# Side-chain chemistry at a nanobody interface with a bacterial nucleotidyltransferase

This site on a bacterial nucleotidyltransferase mixes aliphatic side chains, carboxylates and stretches of accessible backbone across helices, strands and loops. A binder has to cover the nonpolar surface while compensating the polar groups for the water it displaces.

Target sequence: METQISEQIETLVNKLKEKFNVRQVFIFGSQAYGKPDGESDIDLCVITDLKNKRKIDIIRDIRRELIDLISSPIDILVYTEKEFNERADLRSTLEYKILLDGTKVYG

Starting nanobody (VHH): QLQLVESGGGLVQAGGSMRLSCAASGSDSVIQMGWHRQAPGKQRELVAAIVLSNIQYDDSVKGRFTISRDNTKNTVYLQMNSLKVEDTAVYYCARWVISSNRLRHYWGQGTQVTVSS

The two are predicted to dock like this:
Amino acid sequence: METQISEQIETLVNKLKEKFNVRQVFIFGSQAYGKPDGESDIDLCVITDLKNKRKIDIIRDIRRELIDLISSPIDILVYTEKEFNERADLRSTLEYKILLDGTKVYG
Amino acid sequence: QLQLVESGGGLVQAGGSMRLSCAASGSDSVIQMGWHRQAPGKQRELVAAIVLSNIQYDDSVKGRFTISRDNTKNTVYLQMNSLKVEDTAVYYCARWVISSNRLRHYWGQGTQVTVSS
């Protein structure tokens, strides 16, 4: 069971590395923040170099690659490294909470 | 569903060692397991984690703390060596679990670690 989940997540990470040159990837639950033992839908945070692409185009392409791996809708957030770090320095932001409670599965 | 039971905290002199344990009851699909700490008046911070098959440490504890796992006991350990007064905090074990396509955060109740000079 644990090995099956970890293999699925490793497959997801490898696809992101292969096709999108990502620098960091987090899995997190935006609906569970501020709650002890909270539960959430699964969210994905991808830190990458945009290379003159729009975030919405990158999100669309990532979602297309993941359609066979994840059966439910997920939120996908895309940041540059500079942008993410600037937001995460502020303790009230989602990005700060991603660093605190998220799972860094790559980077 | 999933309960985390911490043990091992207490009082220790600087330079000493201590081992924390966290046993989980229940079956789970764990993506991250590890330890966080919170000192008085400070934000909770990650100390050490096993993320899938990889180990991550906060820079302040690298070389002094070692996280490990015993799968047969469903238990995660934190070996803390060369303890400093700055390591004084409540230590929480935590697990992030994916089950039924949902992400769930489980926290232990916390155990006090006090390092005296």
């Amino acid at each position: 069971m644990e090995t099956q989940i970890s293999e699925q997540i490793e497959t997801l990470v490898n696809k992101l590395k292969e096709k999108f040159n990502v620098r960091q990837v987090f899995i997190f639950g935006s609906q569970a923040y501020g709650k002890p033992d909270g539960e959430s839908d699964i969210d994905l945070c991808v830190i990458t170099d945009l290379k003159n692409k729009r975030k919405i185009d990158i999100i669309r392409d990532i979602r297309r690659e993941l359609i066979d791996l994840i059966s439910s809708p997920i939120d996908i957030l895309v940041y540059t490294e500079k942008e993410f770090n600037e937001r995460a320095d502020l303790r009230s932001t989602l990005e700060y909470k991603i660093l605190l409670d998220g799972t860094k599965v790559y980077g | 569903q999933l309960q985390l039971v911490e043990s091992g905290g207490g009082l220790v002199q600087a330079g000493g060692s201590m081992r924390l344990s966290c046993a989980a009851s229940g079956s789970d699909s764990v993506i991250q397991m590890g330890w966080h700490r919170q000192a008085p008046g400070k934000q909770r911070e990650l100390v050490a984690a096993i993320v899938l098959s990889n180990i991550q440490y906060d820079d302040s504890v690298k070389g002094r703390f070692t996280i490990s796992r015993d799968n047969t006991k469903n238990t995660v350990y934190l070996q803390m060596n060369s303890l400093k007064v700055e390591d004084t905090a409540v230590y929480y074990c935590a697990r992030w679990v994916i089950s039924s396509n949902r992400l769930r955060h489980y926290w232990g109740q916390g155990t006090q670690v006090t390092v005296s000079s």

Numbering runs sequentially along each chain and follows no antibody scheme. All structures and binding changes are computed predictions, unconfirmed by measurement.

In the starting model, CDR1 and CDR2 lie against the target's N-terminal helix and its T103–V105 strand, while CDR3 follows target residues G38–I42. Each nanobody mutant is built from and compared with the reference, the best design up to that point.

## CDR3 along the acidic segment and neighbouring loops

Once R104→L is introduced, the predicted interaction with the target weakens. In the reference, this CDR3 arginine rests against target E39 and forms a salt bridge with it. Leucine cannot pair with a carboxylate, which may explain the loss, although the mutant cannot be placed reliably. The arginine stays.

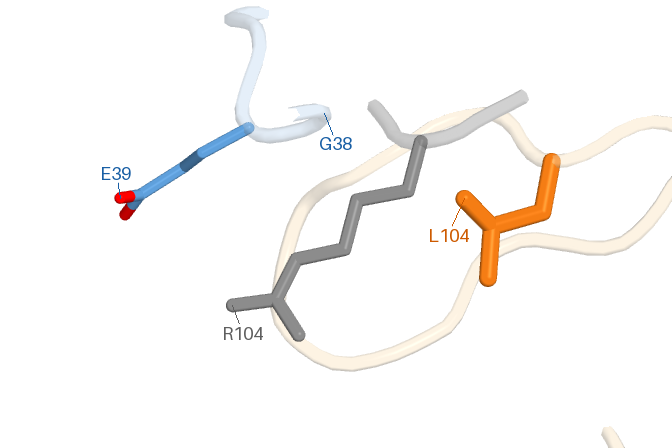
R104→L near target G38 and E39, with the old side chain in gray, the new one in orange and target residues in blue. In every panel, a dashed line is a polar contact in that particular model; a bond that most other predictions lack is treated as absent in the text.

For S27→G/S53→D/R104→T, the prediction is unfavorable. Binder S27 has no steady partner, S53 only grazes target E10, and R104 pairs with target E39. With no dependable model of the complex, loss of that pairing and repulsion between the new aspartate and E10 are both plausible causes. The reference is unchanged.

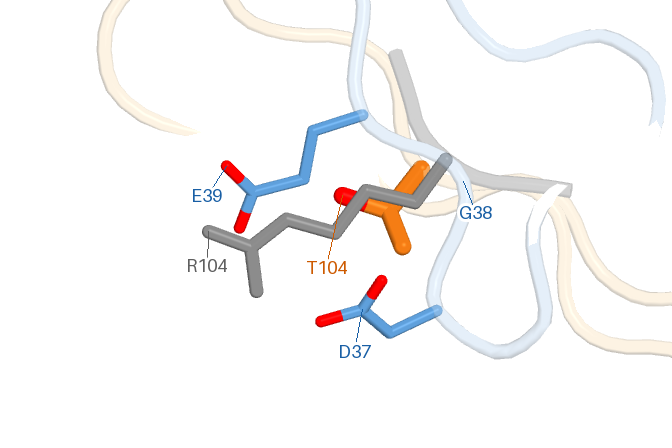
R104→T beside target D37, G38 and E39.

Binding is modelled for N101→Y, which neither helps nor hurts appreciably. The asparagine brushes target I42, S71 and S72, whereas the larger tyrosine settles against I70 and S72 in the target's loop. This added contact brings no evident gain, and the mutation is set aside.

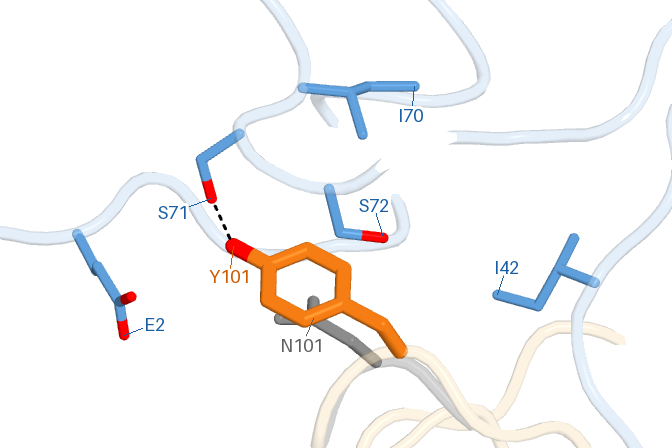
N101→Y among target I42, I70, S71 and S72.

Once S29→M/I98→S/R102→Y is introduced, the computed interaction weakens greatly. Binder S29 touches target I5, I98 meets target I42, and R102 lies along target E39–D41, forming salt bridges to E39 and D41. The mutant gives up both aliphatic bulk and positive charge, but it has no reliable pose and the effects cannot be separated. It is discarded.

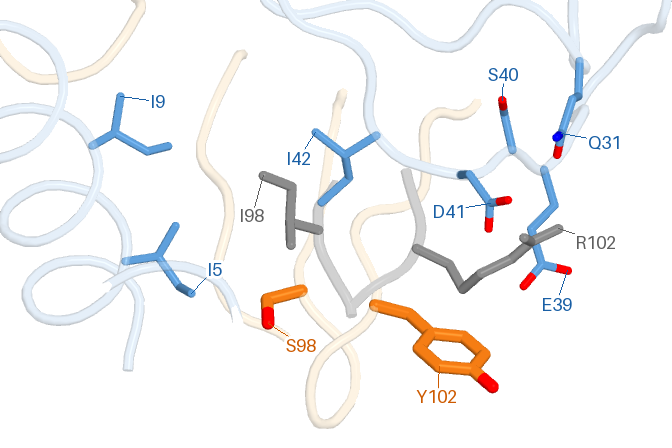
R102→Y and I98→S laid onto the earlier design's pose, near target E39, S40, D41 and I42.

## The start of the helix and the surface around target I42

S29→V alone is predicted to be unfavorable. The serine sits against target I5, where the helix begins. Valine's placement is uncertain, but a branched, nonpolar side chain may be poorly suited to the exposed backbone of a helix end. Serine is retained.

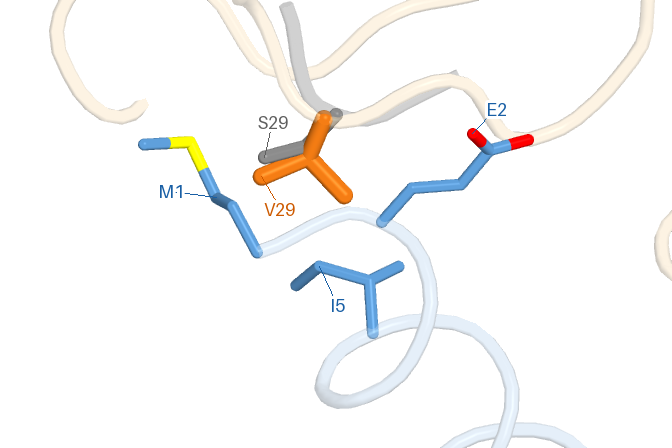
S29→V laid onto the earlier design's pose, beside target M1, E2 and I5.

When I98→H is evaluated, it hurts predicted binding. The isoleucine makes a hydrophobic contact with target I42, which a flat, polar imidazole would probably reproduce poorly. No trustworthy pose is available to check this, and the mutation is dropped.

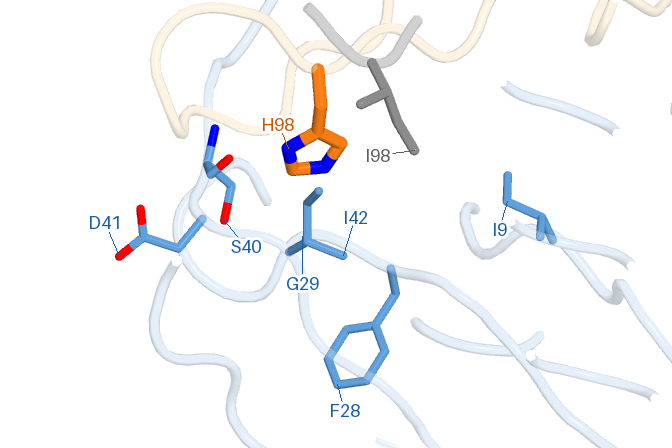
I98→H laid onto the earlier design's pose, near target I9, F28, S40 and I42.

Once S29→D is introduced, the modelled interaction strengthens. Where serine simply touches target I5, aspartate lies against target Q4 and S6 and hydrogen bonds to the backbone of I5 and S6 and to the S6 side chain. This resembles helix capping, in which a carboxylate accepts bonds from the unpaired amides of the first turn. Binder I31 shifts from target I9 and T103 to S6 and I27, and binder H105 loses its backbone bond with target G38. This mutant becomes the reference.

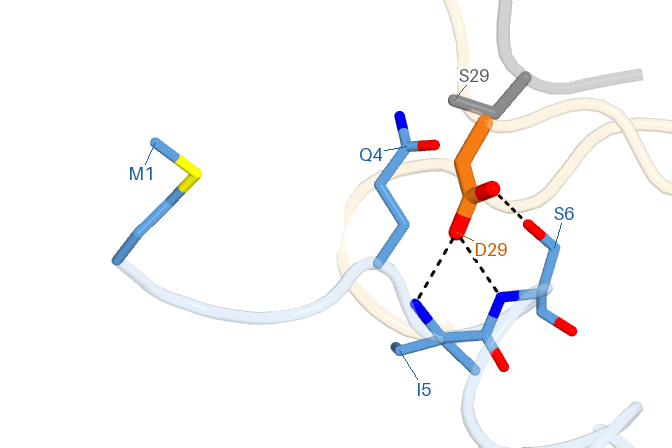
S29→D with target M1, Q4, I5 and S6.

For W96→K/S100→G/N101→Y, the prediction is favorable. Tryptophan only skims target D101 and T103 in the reference, while lysine hydrogen bonds to the D101 backbone and to T103. The glycine, replacing a serine without steady contacts, grazes target I5.

Whereas the asparagine rests on target S72, tyrosine reaches target I5, I42, I70 and S72, hydrogen bonds to Q8 and S71, and pairs its backbone with that of I42. Since N101→Y alone makes little difference in the starting design, its fit may depend on glycine's flexibility, the lysine or binder D29. No single mutation can be credited, and all three enter the reference.

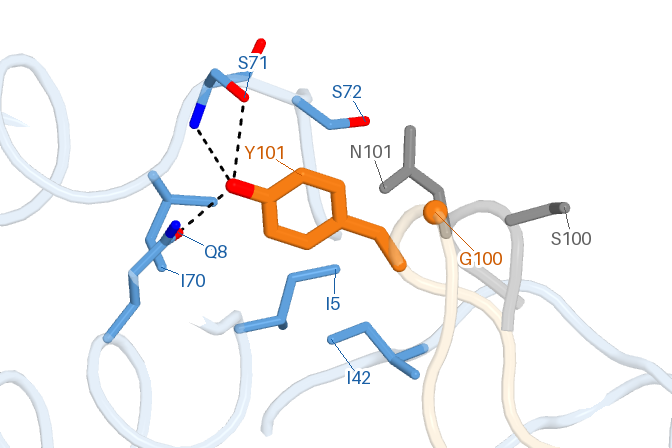
N101→Y and S100→G with target I5, Q8, I42, I70, S71 and S72.

## Contacts spanning the helix and strands

Binding is modelled for D29→L/V30→H/R102→N, which hurts it severely. Leucine lacks the carboxylate that bonds to target I5 and S6, and asparagine lacks the charge that pairs with target E39 and D41. Binder V30 has only a glancing contact with target S6, so the other mutations are the likelier causes, though the pose is unresolved. None is kept.

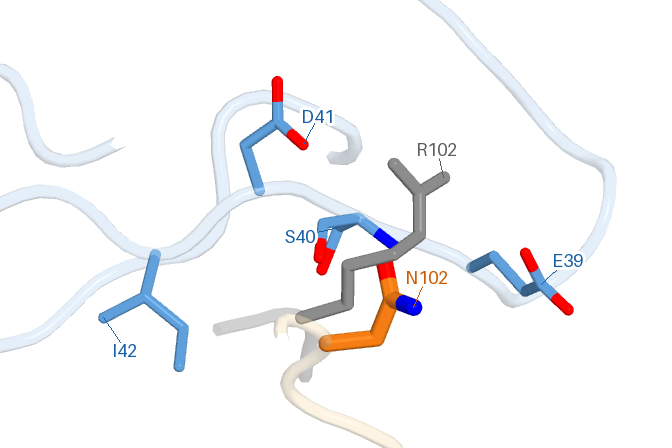
R102→N beside target E39, S40, D41 and I42.

Once I31→T/S53→G/L103→Q is introduced, the predicted interaction weakens sharply. In the reference, binder I31 touches target I9, S53 hydrogen bonds to target E10, and L103 lies against target F28 and I42 while pairing its backbone with target S40. The mutant cannot be positioned with confidence, but it plausibly suffers from putting polar groups into nonpolar contacts and removing a hydroxyl. The reference stands.

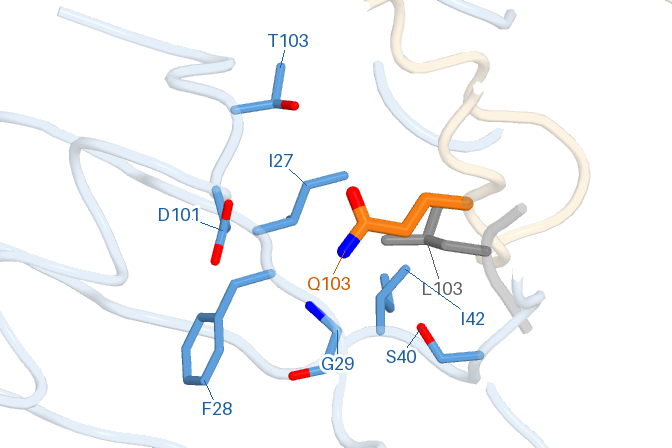
L103→Q near target I27, F28, G29, S40 and I42.

N54→E/Y101→E/L103→I is computed to be strongly unfavorable. Binder position 54 has no steady partner in either form. Glutamate at 101 replaces tyrosine's network with marginal contacts, including one with the like-charged target D41. Isoleucine at 103 meets target I27 and F28 but lacks leucine's contact with I42 and backbone bond to S40. Binder R102 also loses its salt bridge to target E39, suggesting a wider loosening of CDR3. The mutant is discarded.

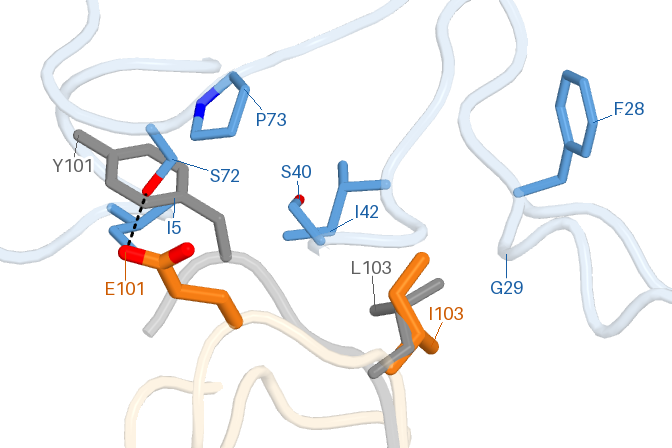
Y101→E and L103→I with target I5, F28, S40, I42 and S72.

Evaluated alone, Q32→E hurts predicted binding. Glutamine and glutamate both touch and hydrogen bond to target T103, so the direct contacts do not explain the result. A negative charge may be costly to desolvate here, or the accompanying shift of binder I31 from target I9 to T103 may matter. Glutamine stays.

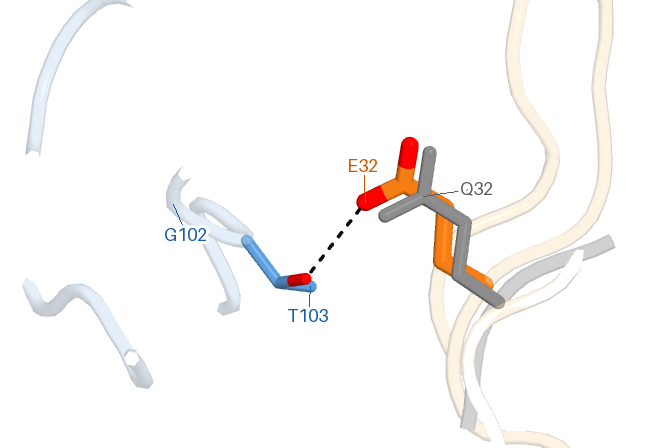
Q32→E beside target G102 and T103.

Once D29→S is introduced, the modelled interaction weakens greatly. Serine touches target I5 but lacks aspartate's hydrogen bonds to the helix end. Binder Y101 also loses its contact with target I5 and its bonds to the Q8 and S71 side chains, suggesting that the CDR1 aspartate helps seat CDR3 against the same helix. Aspartate is retained.

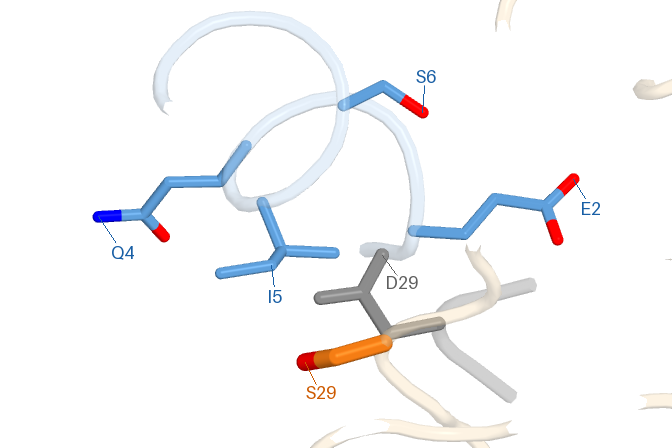
D29→S with target E2, Q4, I5 and S6.

## The target loops facing CDR3

For R104→L in the present reference, the prediction is essentially no effect. The arginine now lies against target D37 and E39 without a salt bridge, and leucine makes no steady contact. Binder Y101 loses its bonds to target Q8 and I42 but gains contact with P73. The same mutation is costly in the starting design, perhaps because the arginine forms an ion pair there. The reference keeps R104.

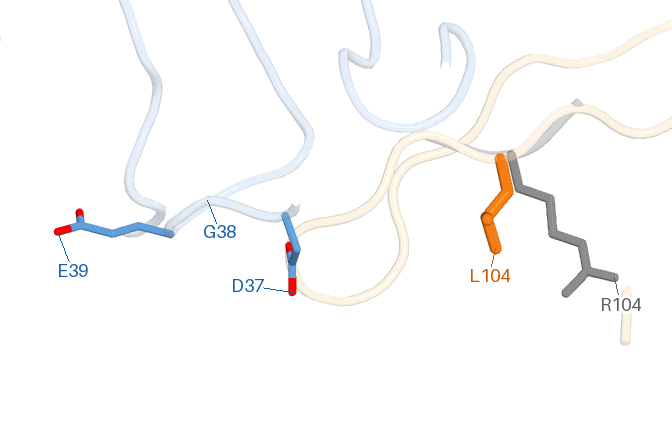
R104→L beside target D37, G38 and E39.

Binding is modelled for V30→T/S99→L/Y101→H, which hurts it. Binder positions 30 and 99 lose only faint contacts with target S6 and I5, respectively. Histidine keeps just target S72 from tyrosine's network, so the smaller ring is a likely, though unisolated, cause. Binder H105 and W107 gain backbone bonds to target G38 and D37 without offsetting the loss, and the mutant is dropped.

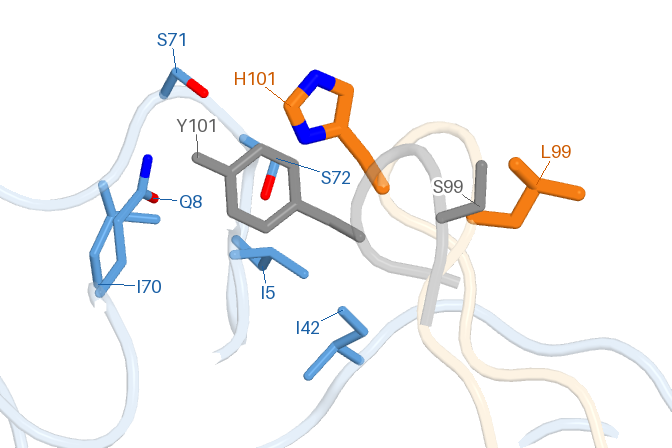
Y101→H and S99→L with target I5, Q8, I42, I70, S71 and S72.

Once Q32→E/M33→E/Y101→N is introduced, the computed interaction weakens. Binder position 32 keeps its contacts with target T103, and position 33 has no steady partner before or after. Asparagine touches and hydrogen bonds to target S72 but leaves I5, I42 and I70 behind. Because Q32→E is unfavorable by itself, the loss cannot be assigned to the missing ring alone. The reference is unchanged.

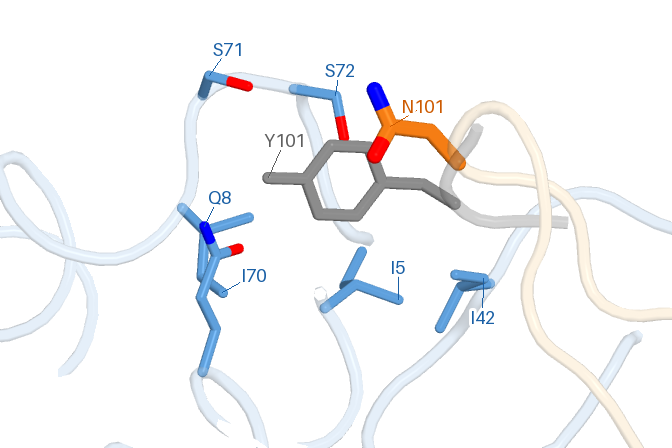
Y101→N among target I5, Q8, I42, I70, S71 and S72.

## The nonpolar surface between helix and sheet

L52→I is predicted to be unfavorable. This CDR2 leucine spans target S6 and E10 on the helix and V105 on the strand, while isoleucine trades V105 for I9. Binder D29 also loses its bonds to the backbone of target I5 and S6. Branching nearer the main chain may shift the nanobody enough to disturb the helix cap. Leucine stays.

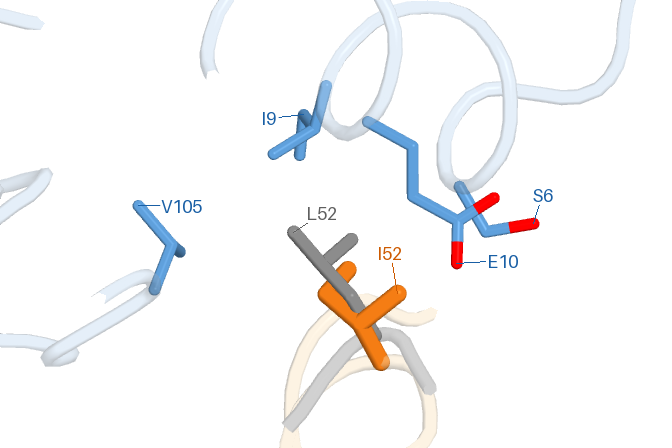
L52→I with target S6, I9, E10 and V105.

When I31→L is evaluated, it helps predicted binding. Isoleucine touches target I9 on the helix, whereas leucine reaches target I27 and T103 on the strands, and binder I98 gains contact with target S6. The isomers are alike in size and hydrophobicity, so the benefit probably comes from shape. This mutant becomes the reference.

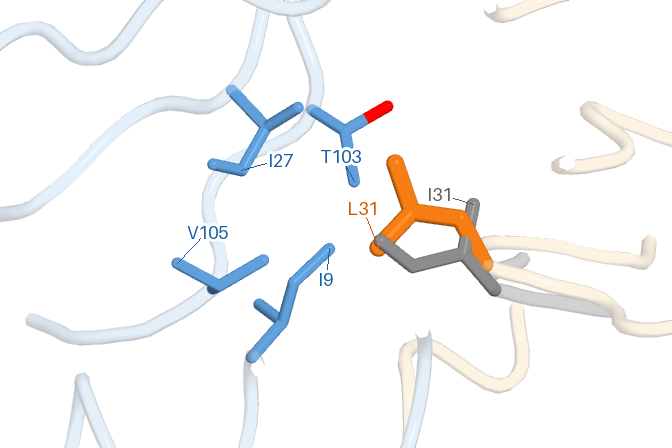
I31→L among target I9, I27, T103 and V105.

Once L52→R is introduced, the predicted interaction weakens greatly. Leucine fits against target S6, E10 and V105. Arginine could in principle pair with E10, but the mutant yields no reliable pose. Together with L52→I, this suggests a space that suits leucine's shape and poorly accommodates a long, charged side chain. The mutation is discarded.

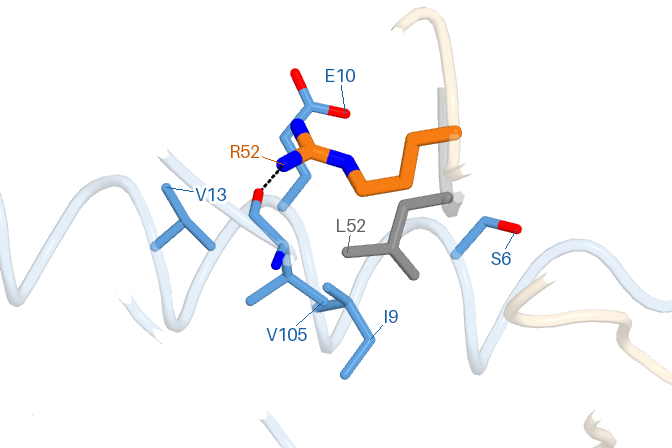
L52→R near target S6, I9, E10, V13 and V105.

## The interface as a whole

The best design overall carries S29→D/I31→L/W96→K/S100→G/N101→Y. It is predicted to bind far better than the starting nanobody, and its interface is modelled with confidence.

Final sequence: QLQLVESGGGLVQAGGSMRLSCAASGSDDVLQMGWHRQAPGKQRELVAAIVLSNIQYDDSVKGRFTISRDNTKNTVYLQMNSLKVEDTAVYYCARKVISGYRLRHYWGQGTQVTVSS

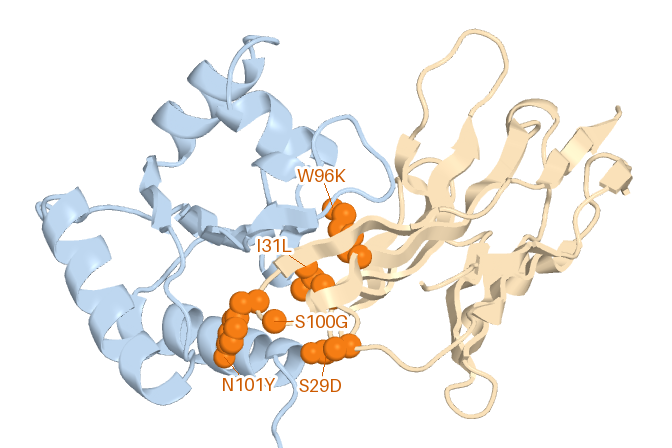
The whole final complex, with the target in pale blue, the binder in pale orange and side chains that differ from the start as orange spheres.

The predictions favor a binder that holds the target's N-terminal helix with both polar and nonpolar contacts. Aspartate at binder position 29 bonds to the helix end, leucine at 31 meets target I27 and T103, and leucine at 52 bridges helix and strand. Each preference is supported by single mutations, as is neutral glutamine at 32 against target T103.

In CDR3, they favor aliphatic I98 against target I42, and the combination of K96, G100 and Y101, in which lysine bonds to target D101 and T103 and tyrosine links the helix to the target's I70–S72 loop. Binder R102 supplies positive charge to target E39 and D41, and nonpolar L103 pairs its backbone with target S40, although both are tested only in combined mutants. Binder R104 appears to matter chiefly when it forms a salt bridge.

The predictions disfavor serine or valine in place of aspartate at binder position 29, an acid at 32, isoleucine or arginine at 52, and histidine at 98. They also disfavor the combinations that shrink Y101, neutralize R102 or make positions 31 and 103 polar.